# Fitting a minibinder to a DUF3006 protein

One arginine stands out on the DUF3006 domain-containing protein from Marinilactibacillus. It reaches from a helix rich in positive charge and hydrogen-bonds to the backbone of our starting design, a helical minibinder of 67 residues.

The target, possibly one domain of the full protein: MKVVFESLENNLAKLVPDSKSDEIIVRKEMLPKGCKIGDVLEIEQSDKDAEVSVKILRSETKKRFQANKEKRQRLLKRKH

The starting binder: MFKEAMRILREAREALKNGRLDESRRLVMEVIDKYIKSEDFIELLGIQSASKILNEVESILDELDAQ

The predicted pose of the binder on its target:
């Protein structure tokens, strides 16, 4: 499942899924080291119950960030 | 930043719905000038929040330009 790390407050991280699912609140310690606000994460639950894997999707993060930048630039160039 | 920008865009959408095209355009320009022009807009809001604002601004401008 893909989510975006949207905010961090009082050691509680807000993860917002791409789907219409509810946001997920986890403690910061559950996140991979080096994880920053704005990162796209993949949350994978192993076949072995209770094992949850969180991985930073660096390529996807870059891709979504670049798409936002390109749209921002198009809007700024657009006649108003 | 996100909540304020979205509030202004809701007002812009409402103005557009009621045929107040100049007011709608002015409100959209306010969001562009205050938030989107900032070089760190995307970093400060995060990917999903910034995308929502960019998409709504584009949508309203598309409708305004179609008038």

That arginine is the target's R72. Each variant below puts one mutation into the best design so far. Nothing here is measured: the structures are predicted, and each change in binding reflects how a model rates the variant's interface.

## Along the target's charged helix

The first mutation is S51T, in binder helix 4, where the serine only grazes the target's N68. As a binder, this variant is predicted to be on par with the starting design. Threonine forms a hydrogen bond to N68, but that apparently adds little, and the serine stays.

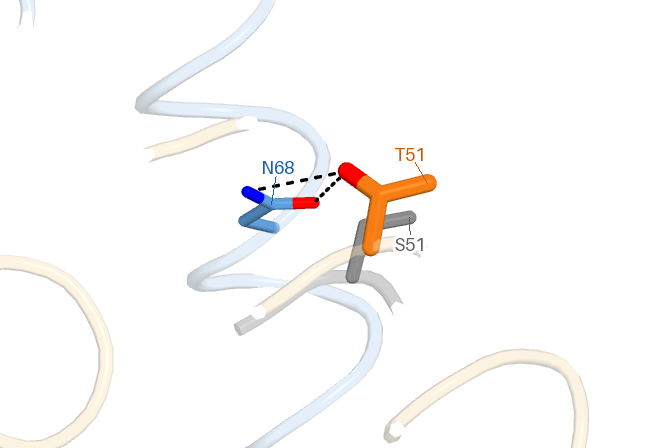
S51T beside the target's N68, with the old side chain in gray, the new one in orange and the target in blue. Throughout, dashed lines are the polar contacts of just the one model drawn; the discussion ignores those that don't recur across predictions.

K37H changes a helix 2 lysine that rests against the target's L76 and hydrogen-bonds to R72 through its backbone. My guess from the prediction is that binding is unchanged. Histidine loses the L76 contact but keeps the backbone bond, which needs no particular side chain. The mutation is left behind.

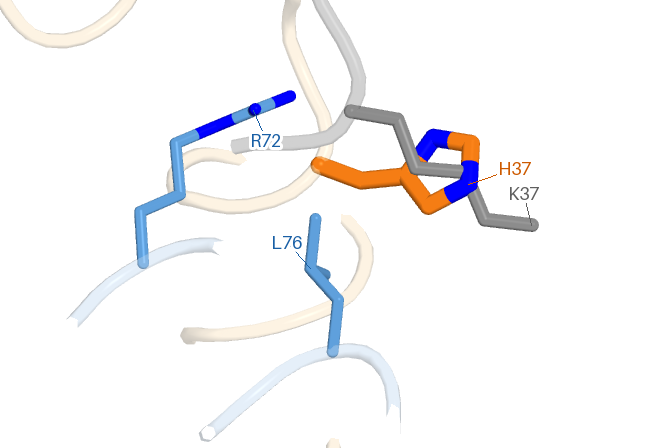
K37H with the target's R72 and L76.

D65E lengthens a helix 4 aspartate that forms a salt bridge with the target's R78. Relative to the starting design, the computed association hardly moves. Glutamate makes the same bridge, so either acid seems to serve, and aspartate remains.

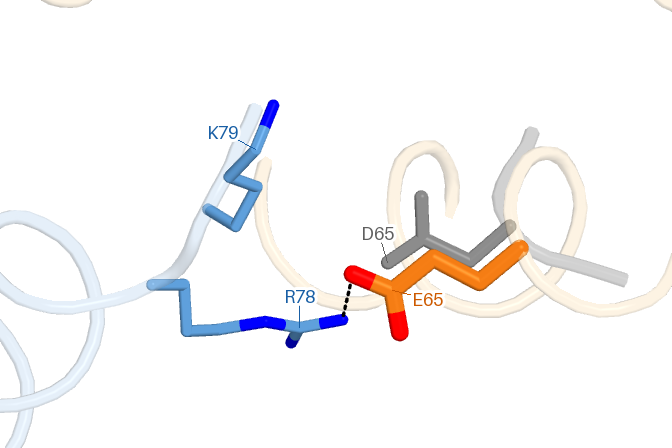
D65E with the target's R78 and K79.

I42E puts a charge in helix 3, where isoleucine lies against the target's F65, N68 and K69. The variant is expected to bind about as well as the starting design. Glutamate settles against R72 instead, and the binder's E43 loses touch with F65. An acid near an arginine may offset the lost packing, but the trade is not kept.

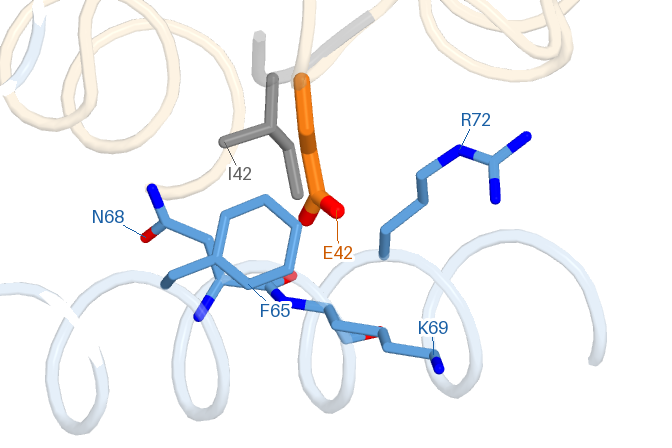
I42E with the target's F65, N68, K69 and R72.

## Helix 4 and its surroundings

Q48P sits at the start of helix 4. The glutamine touches the target's V4 and hydrogen-bonds to D18 and the backbone of V16. Going by the prediction, this mutation strengthens binding greatly, and it joins the best design so far.

Proline gives up those hydrogen bonds and nestles against V4, E6 and V16 on the target's strands. Its ring probably suits the two valines, and its restricted backbone is often favorable in a helix's first turn. The interface shifts elsewhere too. The binder's L45 gains contact with F65 and a backbone hydrogen bond to N68, its I42 moves from F65 to R72, and its K37 and S38 lose their backbone bonds to R72.

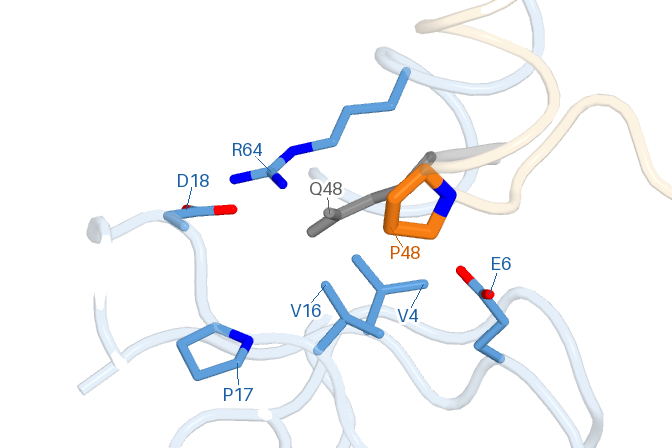
Q48P with the target's V4, E6, V16, P17, D18 and R64.

Over in helix 2, K37T replaces the lysine that still leans on the target's L76. Compared with the best design so far, the modelled association is essentially unaltered, so lysine stays. Threonine only brushes R72 and L76, while the binder's E58 gains a salt bridge to K71 and its M29 loses contact with H80. As with histidine, the side chain here seems to matter little.

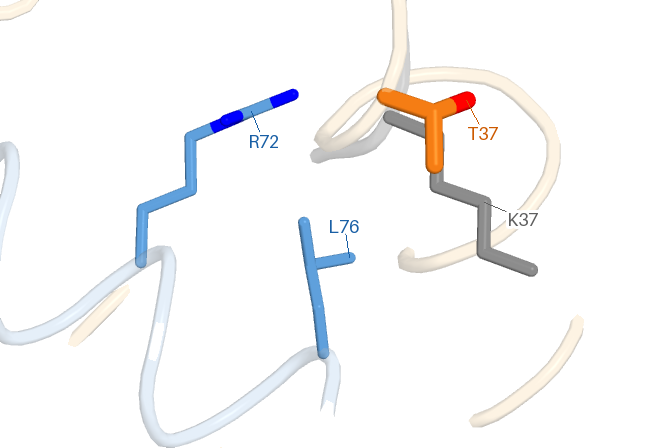
K37T with the target's R72 and L76.

L54F enlarges a helix 4 leucine seated among the target's N68, K71, R72 and L75. It makes for an inferior binder in the prediction and is dropped. Phenylalanine loses L75, which the binder's I32 now touches, and the binder's L45 no longer packs against N68. The rigid ring probably fits this space less well than leucine does.

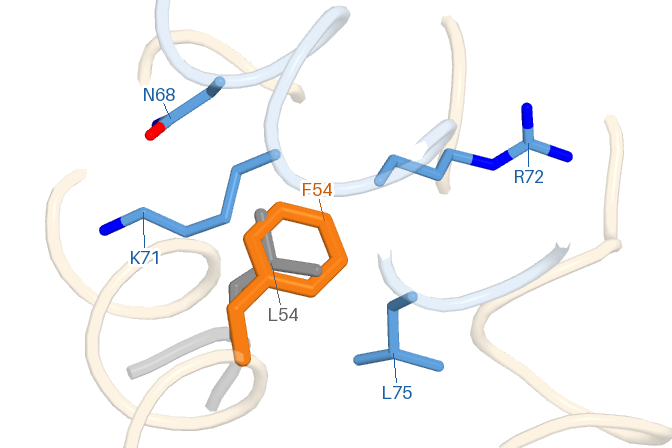
L54F with the target's N68, K71, R72 and L75.

Next door, N55Y replaces an asparagine that hydrogen-bonds to the target's K71. My reading of the model is that binding stays much the same, and the mutation is not kept. Tyrosine makes only glancing contact with K71, but the binder's E58 picks up a salt bridge to that lysine, which may compensate.

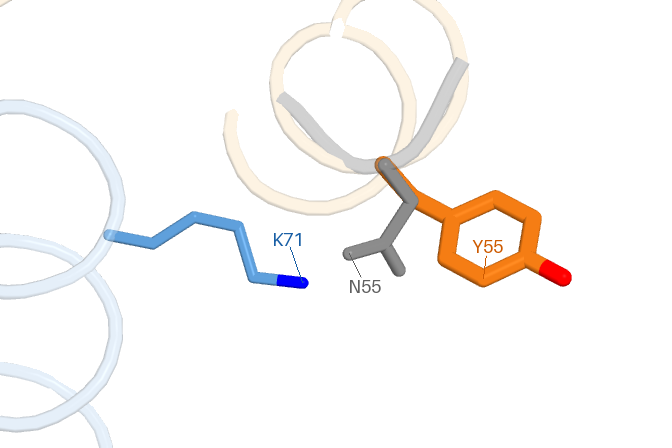
N55Y with the target's K71.

E58N removes the charge from a helix 4 glutamate lying against the target's L75. The computed association matches that of the best design so far, which keeps its glutamate. Asparagine holds on to L75 and adds backbone and side-chain hydrogen bonds to R78. However, the binder's S51 loses a hydrogen bond to N68 and its L54 pulls away from N68 and L75, so gains and losses plausibly cancel.

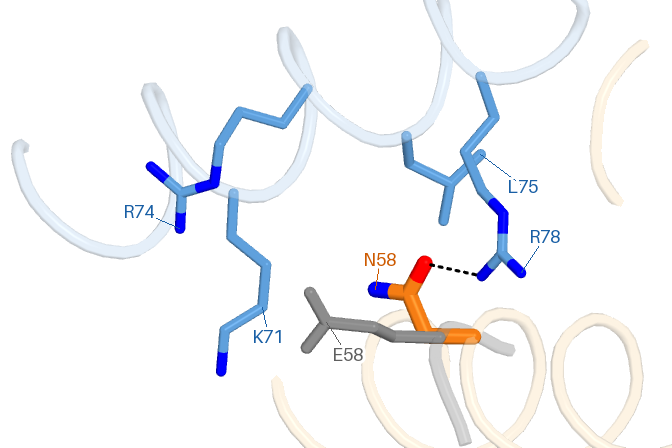
E58N with the target's K71, R74, L75 and R78.

S49H swaps a serine near the start of helix 4 that hydrogen-bonds to the target's E6. The variant is predicted to bind less well than the best design so far and is set aside. Histidine still bonds to E6 and also packs against it, so the contacts don't explain the decline. A small residue may simply sit more easily beside the strand.

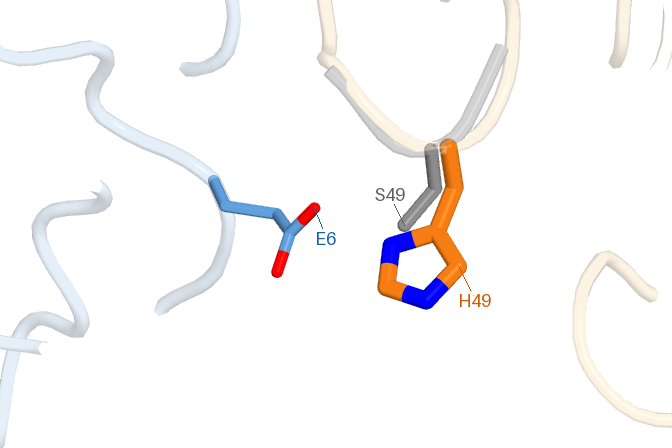
S49H with the target's E6.

## The turn between helices 3 and 4

L45G strips the side chain from a loop leucine that touches the target's F65, N68, K69 and R72, with a backbone hydrogen bond to N68. From the model, I expect this to weaken binding sharply, and leucine is retained. Glycine keeps only the backbone bond, and new contacts from the binder's K37 and F41 to R72 do not make up the difference. The likely cost is the lost nonpolar packing, perhaps along with a floppier loop.

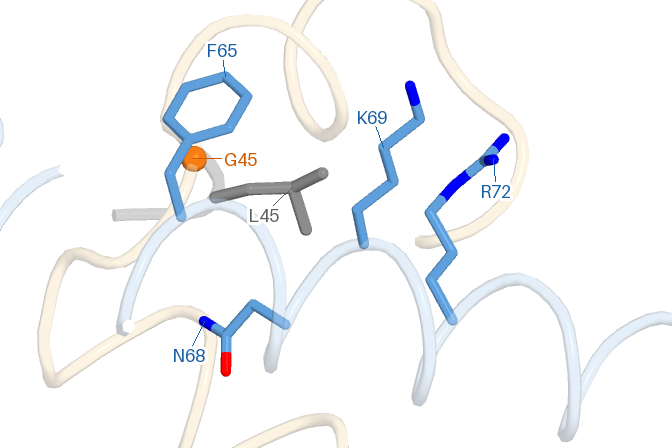
L45G with the target's F65, N68, K69 and R72.

L44E makes an acid of a helix 3 leucine that just skims the target's I37. Relative to the best design so far, the predicted association weakens, so this mutation goes no further. Glutamate finds no lasting contact with the target. So faint a lost contact explains little, though the leucine may also support the binder's own fold.

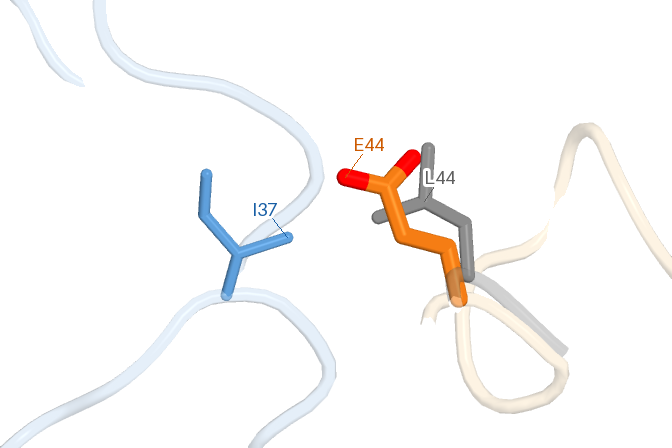
L44E with the target's I37.

## The edges and middle of the site

M29F changes a helix 2 methionine that meets H80, the last residue of the target sequence. The modelled binder is superior to the best design so far, and the mutation is carried forward alongside Q48P. Phenylalanine spreads across R78, K79 and H80, probably offering their side chains a broad surface to lie on. The binder's K37 also regains its backbone bond to R72, and its E58 packs and forms a salt bridge with K71.

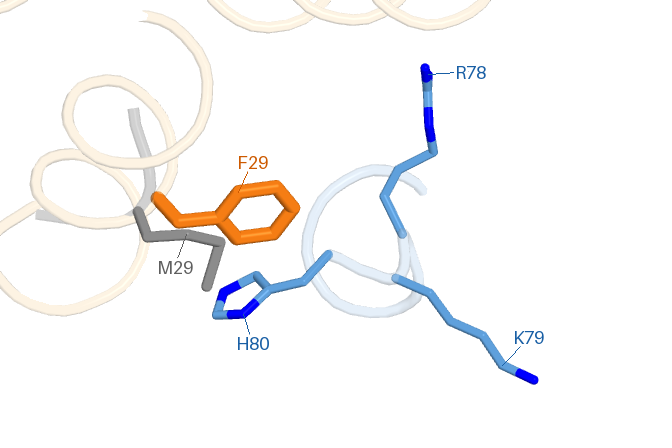
M29F with the target's R78, K79 and H80.

M1P alters the binder's first residue, which has no persistent contact with the target. My guess, following the prediction, is that it strengthens binding, and it too joins the best design so far. Proline only grazes the target's E6, so direct contacts offer little explanation. A stiffer chain end is one possibility.

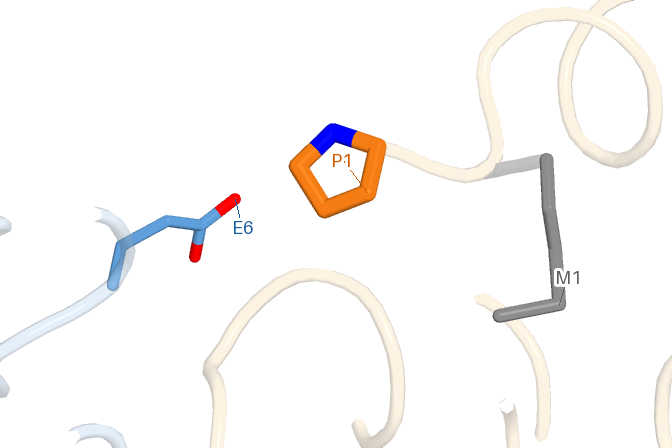
M1P near the target's E6, with the old binder laid onto the new pose.

Back in the binder's loop, L45I exchanges leucine for its isomer. The leucine now rests on the target's F65, N68 and K69 and has its backbone bond to N68. Against the best design so far, the computed association is far weaker, and leucine stays.

Isoleucine makes no stable contact with the target. The binder's I42 shifts from R72 to F65 and N68, while its I47 and the backbone of its S49 let go of E6. Together with the glycine variant, this suggests that the position needs leucine's shape, and that an equally greasy side chain branching nearer the backbone cannot stand in.

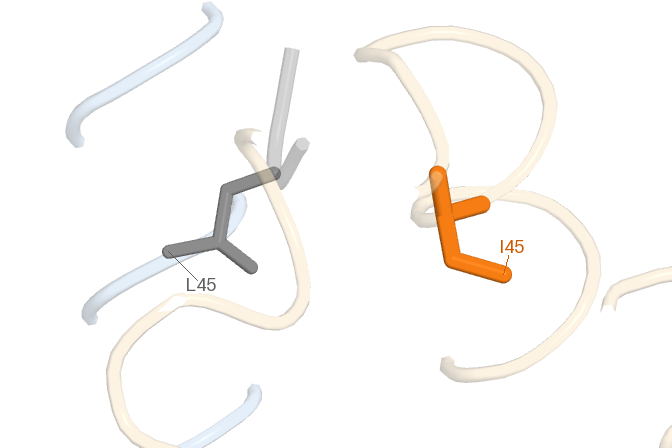
L45I with the old binder laid onto the new pose and no target residue near enough to draw.

F29L replaces the helix 2 ring that covers the target's R78, K79 and H80. In predicted binding, the variant is level with the best design so far, so phenylalanine remains. Leucine touches only H80, as methionine did, and the binder's E58 loses its packing on K71. The ring's wider reach is therefore unlikely to be the whole reason for its advantage over methionine. Perhaps both replacements benefit from being less flexible.

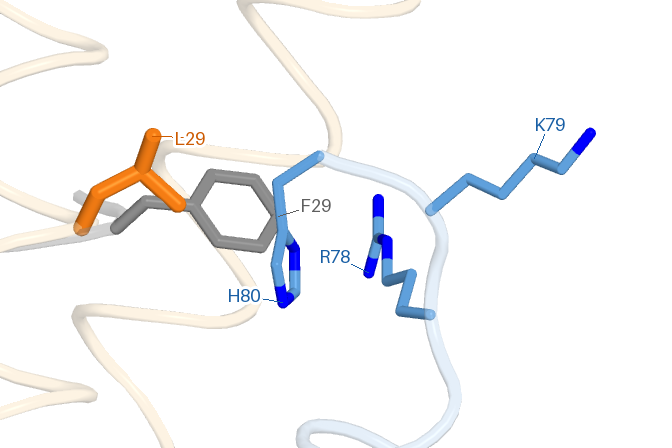
F29L with the target's R78, K79 and H80.

## The whole interface

The best design overall combines M1P, M29F and Q48P. It is predicted to bind far better than the starting design, with a confidently modelled interface.

Its sequence: PFKEAMRILREAREALKNGRLDESRRLVFEVIDKYIKSEDFIELLGIPSASKILNEVESILDELDAQ

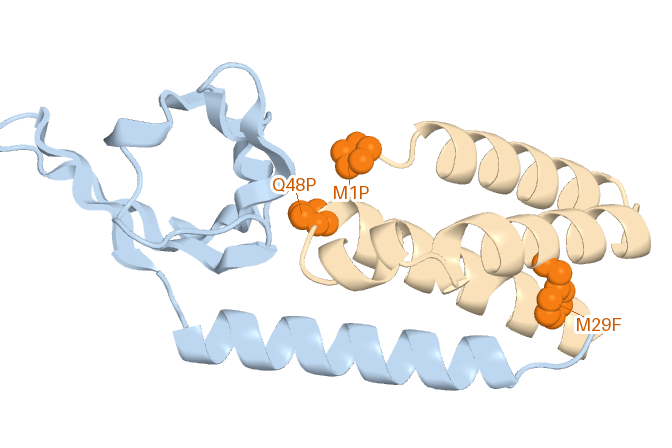
The final complex, with the target in pale blue, the binder in pale orange and the side chains that differ from the start as orange spheres.

The predictions favor a binder that grips the target's helix with two leucines: L45 against F65, N68 and K69, and L54 among N68, K71, R72 and L75. On the target's strands, they favor proline at binder position 48 over V4 and V16, followed by a small serine bonding to E6. Phenylalanine or leucine at binder position 29 suits the target's tail, and proline at position 1 helps for reasons that remain unclear.

Around these, the binder's backbone meets R72 and its acids pair with K71 and R78, though the swaps tried at binder positions 37, 42, 51, 55, 58 and 65 make little predicted difference. The changes to avoid are extra bulk at 49 or 54, an acid at 44 and, above all, removing or reshaping the leucine at 45.